# Substitutions in a minibinder against an Aarsd1-like protein

Target, the alanyl-tRNA editing protein Aarsd1-like from Perciformes (possibly a single domain of it): MAVVITQNFKNDPQRGNFFSLHKKEGDNEFMNIIANELTTEGTLVFLTVGEEKGPGLFLLAGPSERVAEMGPRVLEMLQGKGAGKNGRFQGKANSLARRGEVEALLEQQCKREE

Starting design, a 69-residue minibinder: MRNFSPALRELLRLLKEAVERGGDDAEDELWAIFNRALNLIVDSDEEFDVFMDFYKKYRKIVKELQKNQ

The two are predicted to dock like this:
Amino acid sequence: MAVVITQNFKNDPQRGNFFSLHKKEGDNEFMNIIANELTTEGTLVFLTVGEEKGPGLFLLAGPSERVAEMGPRVLEMLQGKGAGKNGRFQGKANSLARRGEVEALLEQQCKREE
Amino acid sequence: MRNFSPALRELLRLLKEAVERGGDDAEDELWAIFNRALNLIVDSDEEFDVFMDFYKKYRKIVKELQKNQ
């Protein structure tokens, strides 16, 4: 599944610098596989796993400066706990209810920097 | 009774051993252990909170040791 998802994004000639995906089923390894594939070209990647308004997991990955800037804000909006290191910010979300607001914020940040 | 699960105990032991070894890759070792915690204990809020407290303290120690070299 991860290979199909990443290939579809890479093959889209209209793709931007931001990729986001949510799944009800999945784990931290699934998210890492997608992030590893997509961040090699400078794409900002935001991934979540869990129920739409419940607890879950999240991952923000991409250019180190952008991830360091946005990671704490994402963590705050998801009411979570986690840590960042070198282009990755990962952790537990207490609630994914604001996932859509996070996506909108991150996408807007990517467009402003273009 | 506040007994840590076998998984949490192992994760905390690995954190301590990584700090004690030191070396240039200690932060990477701690990060790998953090990723294992996300797989093994994240479903328990109490155990994940305990793990994160130790992880952040040990990461700070590693950073201070590297800074003083």

The site lay mainly on target strands, at L57, K81 to K85 and R88 to K92, with a polar patch around N28 beside them. The binder met it with its second and third helices and the connecting loop. None of these binders was made or assayed, so all structures and effects on binding are predictions. Each mutant was built on the running best and compared with it.

## V42->A

V42->A left computed binding about unchanged, and the starting design remained the running best. In the binder's loop, valine had rested against target L57 and K92 and made a backbone hydrogen bond to K92. Alanine kept only that bond, while binder W31 gained contact with target Q90. The larger side chain appeared dispensable here.

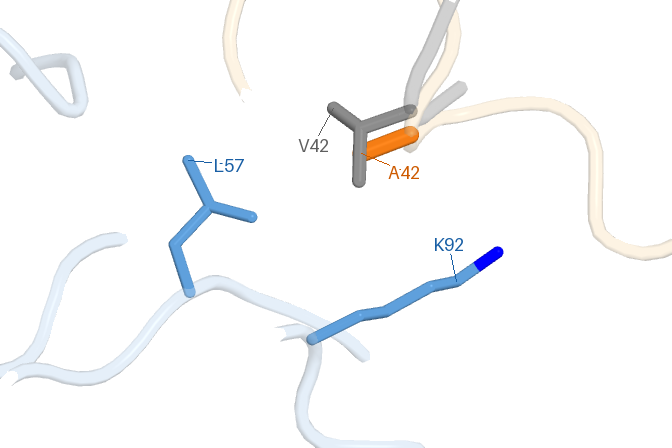
V42->A beside target L57 and K92; in close-ups the old side chain is gray, the new one orange and the target's residues blue. In every panel, a dashed line is a polar contact in that particular model; only those that persist from model to model count as bonds in the text.

## D49->E

The D49->E mutant ranked about level with the running best and was not kept. Aspartate, on the binder's third helix, had formed a salt bridge with target K81. The longer glutamate still lay against that lysine but lost the bridge, suggesting that this ion pair contributed little.

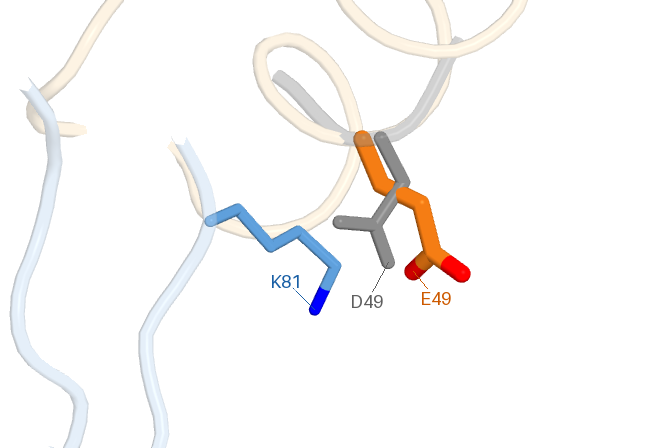
D49->E with target K81.

## E27->N

No appreciable change in binding was predicted for E27->N, which was set aside. Both side chains leaned on target K85 from the binder's second helix. Binder D28 supplied the salt bridge to that lysine, which may explain why the neighboring charge could be spared.

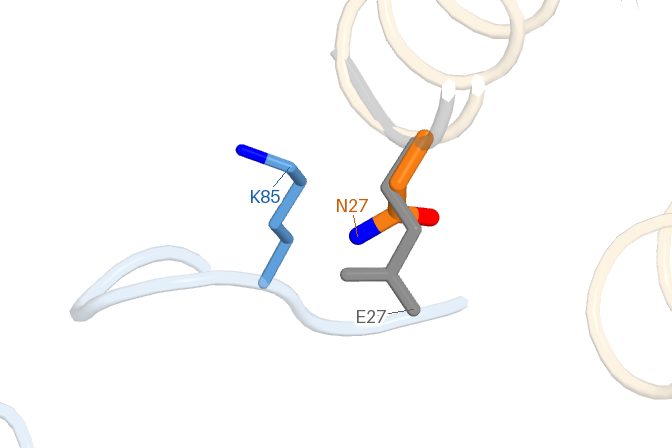
E27->N with target K85.

## N35->G/N39->D/M52->F/N68->A

N35->G/N39->D/M52->F/N68->A was predicted to strengthen binding and became the running best. On the binder's second helix, G35 gave up the asparagine's hydrogen bonds to target N28 and N32. Position 39, previously only grazing the target, now sat against D27 and N28 and hydrogen-bonded to the backbone of N28 and E29. A carboxylate is a good acceptor for backbone amides, which may have offset the like charge of target D27.

On the third helix, F52 covered target K81 as well as G82, which methionine had already reached. Position 68 had no lasting contact in either form. Elsewhere, binder W31 gained packing and a backbone hydrogen bond with target Q90, and binder L38 reached target L57. Binder V42 lost its bond to K92, and F48 and D49 no longer lay against K81. Because the four substitutions came together, none could be credited individually.

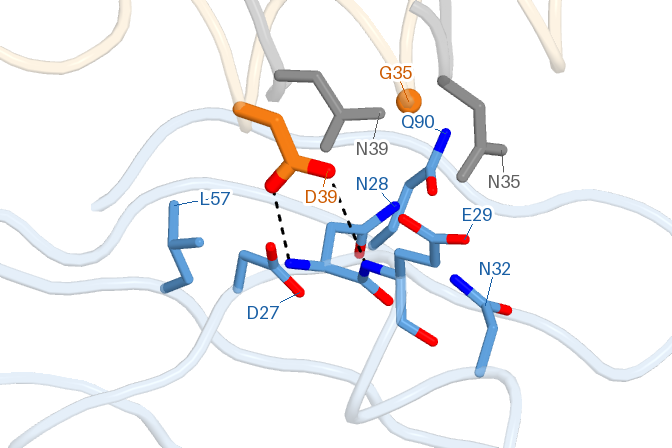
N39->D and N35->G with target D27, N28, E29, N32, L57 and Q90.

## E27->L

With E27->L, computed binding held roughly steady, so the running best stood. Leucine only brushed target K85, and binder R59 lost its hydrogen bond to the backbone of target G84. Position 27 thus tolerated both an amide and a hydrocarbon side chain.

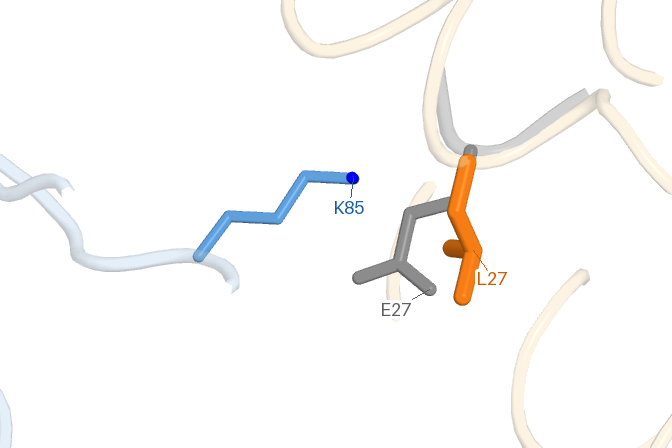
E27->L with target K85.

## W31->E/G35->K/F48->Q/R59->Y

W31->E/G35->K/F48->Q/R59->Y ranked far worse and was discarded. The mutant could not be placed reliably on the target, so its contacts were unknown. Binder W31 had spread over target A83, G84, K85, R88 and Q90, a surface that a small, charged glutamate would be unlikely to cover. F48 had lain along target K92, R59 had bonded to G84, and G35 had made only glancing contact. This mutant alone could not show which change mattered.

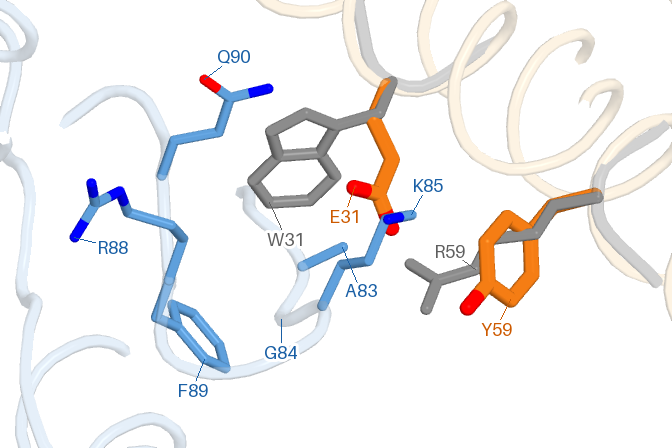
W31->E and R59->Y, laid onto the earlier design's pose, with target A83, G84, K85, R88, F89 and Q90.

## R59->Y

On its own, R59->Y was predicted to weaken binding greatly, and it was dropped. Arginine had reached from the binder's third helix to the backbone of target G84, whereas tyrosine merely skimmed G84 and K85. Binder D39 also lost its bond to target E29.

This substitution could have accounted for much of the preceding mutant's decline. However, the G84 bond had also vanished with E27->L at no evident cost, so its loss was an incomplete explanation. Arginine's charge or flexibility may have mattered too.

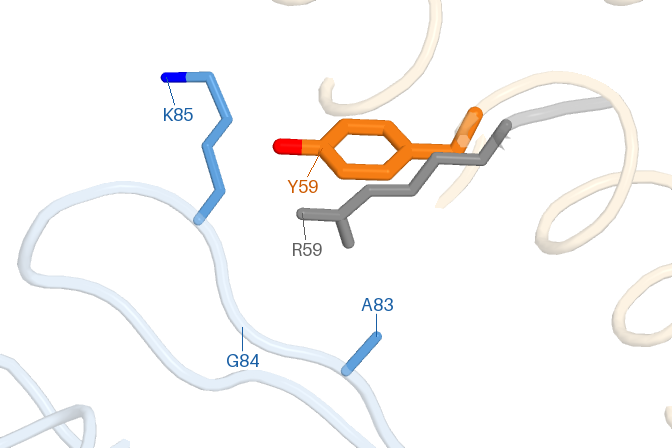
R59->Y with target A83, G84 and K85.

## F34->H

Computed binding went down with F34->H, and phenylalanine was retained. From the binder's second helix, both rings lay over target G82, A83 and Q90, and histidine even added a hydrogen bond to Q90. The small glycine and alanine leave a flat patch of strand, which probably suited the larger, nonpolar ring better. The new bond may not have repaid the cost of burying a polar group.

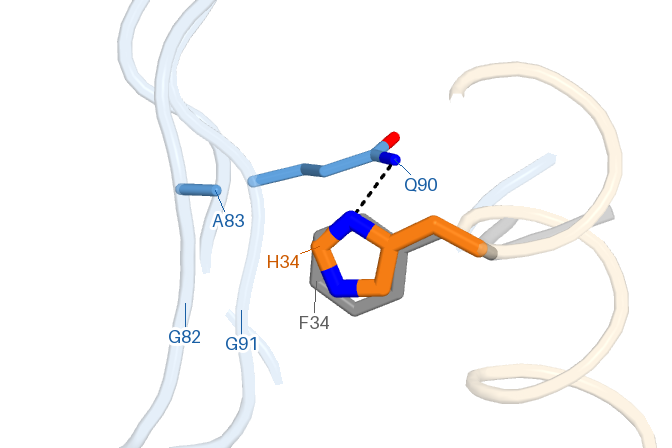
F34->H with target G82, A83, Q90 and G91.

## E27->A/L38->A/D45->Q/F52->V

A large loss of binding was predicted for E27->A/L38->A/D45->Q/F52->V, which was not carried forward. No dependable docked arrangement emerged. Binder L38 had contacted target N28, L57, Q90, G91 and K92, while F52 had covered K81 and G82, so shrinking both probably removed much buried surface. Glutamine also lacked the charge for D45's salt bridge with target K92. Position 27 was the least likely cause, given its earlier tolerance.

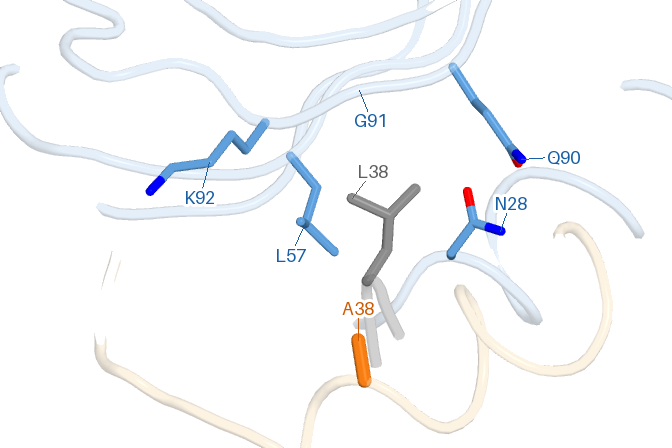
L38->A, laid onto the earlier design's pose, with target N28, L57, Q90, G91 and K92.

## E27->L/D45->E/F48->I/F52->L

E27->L/D45->E/F48->I/F52->L ranked worse, leaving the running best in place. Binder E45 kept its charge but lost the salt bridge to target K92. I48 shifted from target K92 to K81, and L52 kept K81 but no longer reached G82. Binder L38 and D39 lost contacts with target N28 and E29, respectively, although V42 regained its bond to K92 and D49 settled against K81.

Since E27->L had been neutral alone, the three third-helix changes were the likelier cause. Aromatic faces may cover lysine stems and flat backbone better than branched side chains do.

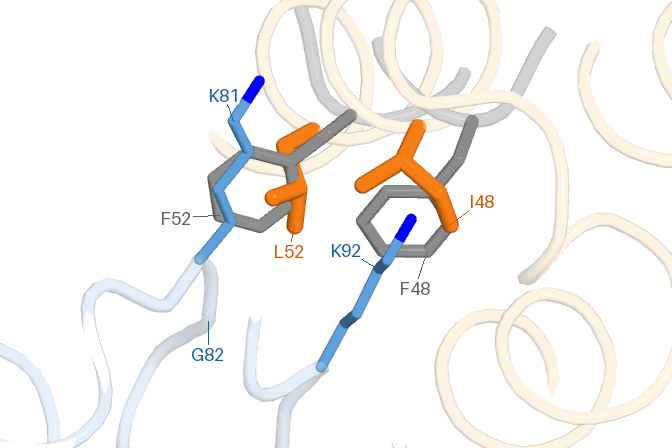
F52->L and F48->I with target K81, G82 and K92.

## L38->I

L38->I lowered computed binding and was not adopted. On the binder's second helix, isoleucine kept leucine's contacts with target N28, L57, Q90 and G91 but missed K92. Binder D39 lost its bond to target E29, while V42 bonded to K92 and D49 lay against K81. As the two side chains are isomers, shape was the probable issue: isoleucine branches nearer the backbone and may have seated the helix differently.

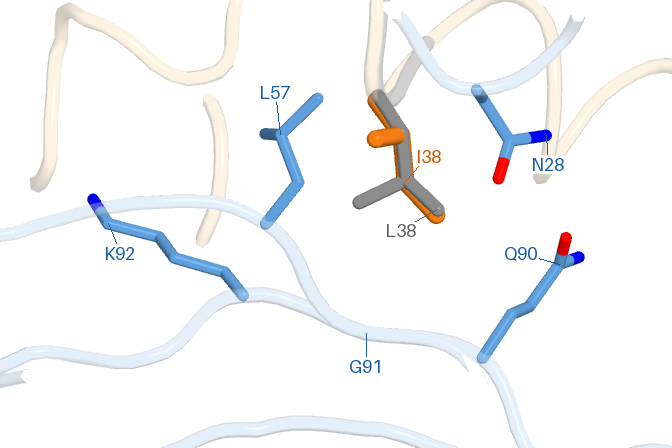
L38->I with target N28, L57, Q90, G91 and K92.

## G35->D

G35->D ranked much the same as the running best, and glycine stayed. The binder's new aspartate hydrogen-bonded to target N28, N32 and Q90, and binder D39 and V42 each gained a bond. Against this, binder W31 lost its backbone bond to target Q90, and L38 lost contact with L57. The added polar contacts may simply have balanced these losses and the cost of stripping water from the carboxylate.

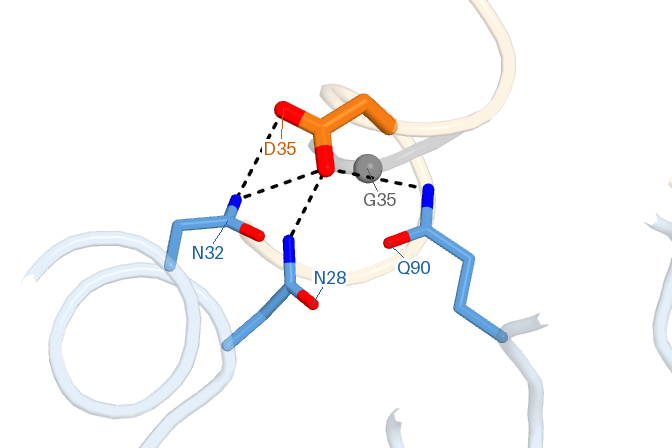
G35->D with target N28, N32 and Q90.

## D39->E

D39->E was predicted to weaken binding, so aspartate was kept. Glutamate remained near the like-charged target D27 and still bonded to the backbone of N28, but it lost the bond to E29 and the packing against N28. Binder L38 slipped off target N28 and L57, and V42 off L57, despite new contacts from G35, F48 and F52. The extra methylene apparently put the carboxylate out of register with the target backbone.

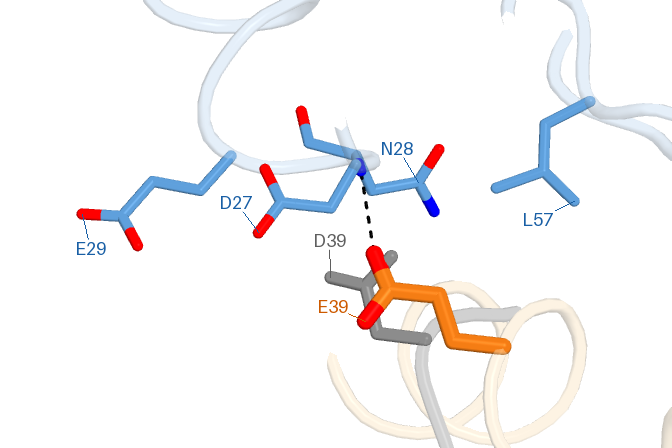
D39->E with target D27, N28, E29 and L57.

## E27->V/F34->N/L38->N/V42->Q

Computed binding fell sharply with E27->V/F34->N/L38->N/V42->Q, and the mutant was rejected. Its position on the target was too uncertain to assign contacts. Polar amides had replaced three nonpolar binder residues that together covered target L57, G82, A83 and Q90 to K92. Losing that hydrophobic face was the likely cause, consistent with the milder changes at 34 and 38, though individual contributions could not be separated.

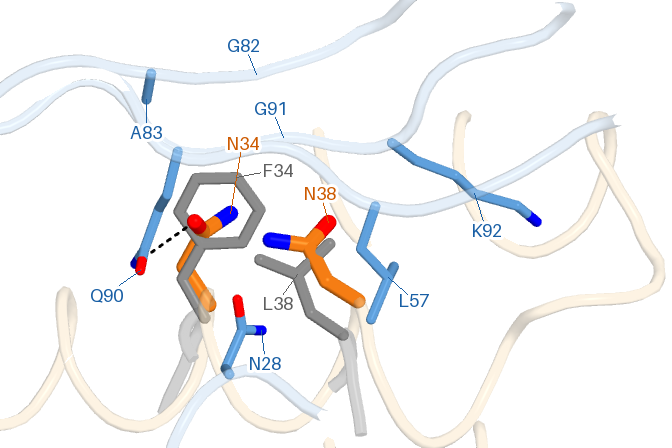
L38->N and F34->N with target N28, L57, G82, A83, Q90, G91 and K92.

## V42->A

Applied to the running best that carried G35, D39, F52 and A68, V42->A ranked better and was carried forward. Here, valine had touched target L57 and K92 without a backbone hydrogen bond. Alanine gave up L57, stayed against K92 and restored the bond, perhaps by letting the binder's loop approach more closely.

The starting design already had this bond, which may explain why the same substitution had been neutral there. The bond was no guarantee of improvement, however, as it had also returned in mutants that ranked level or worse.

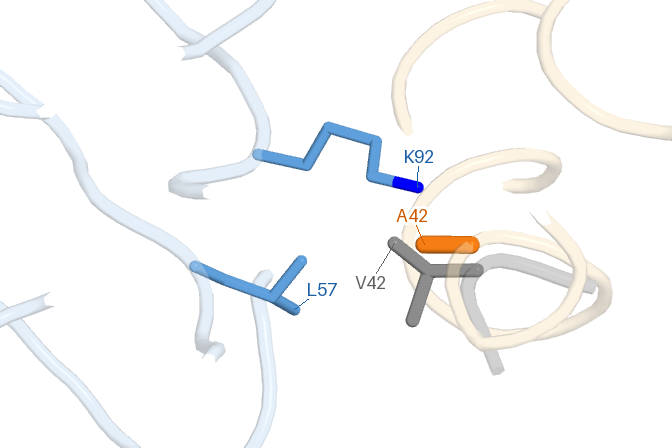
V42->A with target L57 and K92.

## F34->L

The F34->L mutant was predicted to bind more weakly and was not kept. Leucine held on to target Q90 but lost G82 and A83. New contacts from binder D28 to target K85 and binder Y55 to target A83 did not compensate. Together with the histidine result, this suggested that the position needed a side chain both broad and nonpolar.

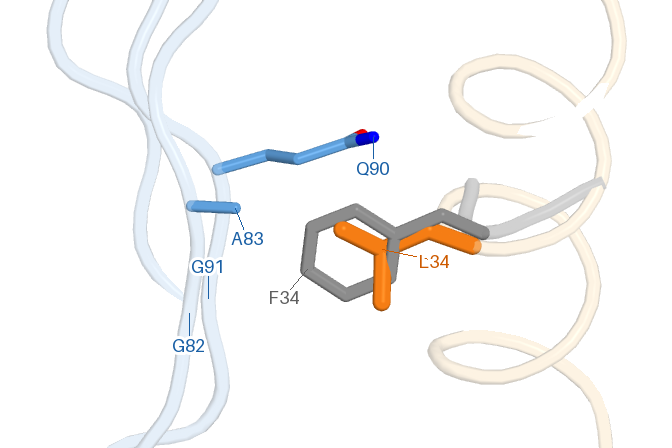
F34->L with target G82, A83, Q90 and G91.

## The design carrying N35->G/N39->D/V42->A/M52->F/N68->A

With these five substitutions, the best design overall ranked better than the start, and its interface was predicted with confidence.

Final sequence: MRNFSPALRELLRLLKEAVERGGDDAEDELWAIFGRALDLIADSDEEFDVFFDFYKKYRKIVKELQKAQ

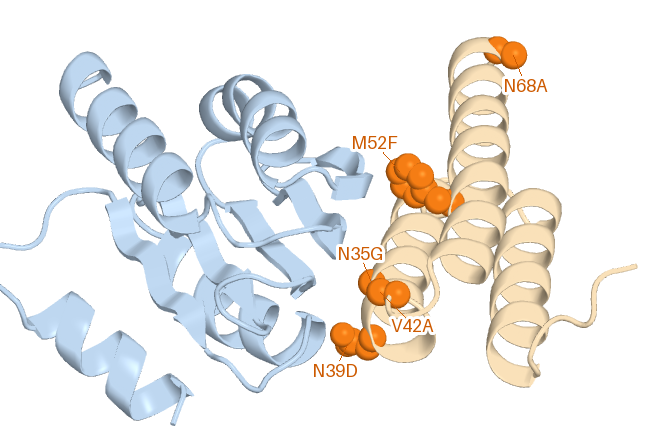
The whole final complex, with the target pale blue, the binder pale orange and side chains that differ from the start as orange spheres.

## What the predictions favored at this site

The predictions favored a hydrophobic binder face across the target's strands, with phenylalanine at 34 over G82, A83 and Q90 and leucine at 38 against L57 and Q90 to K92. Binder W31, F48 and F52 extended this face, although they were changed only in combinations. At its edges, the preferred binder residues were aspartate at 39 for the backbone of target N28 and E29, alanine at 42 beside K92 (in the improved background) and arginine at 59 near G84.

Binder D28, D45 and D49 paired with target K85, K92 and K81, but the K81 bridge appeared expendable and the other two were not examined in isolation. Binder positions 27 and 35 tolerated the single substitutions tried. The predictions argued against smaller or polar residues in the hydrophobic face, isoleucine at 38, glutamate at 39 and tyrosine at 59, and they did not reward extra hydrogen bonds for their own sake.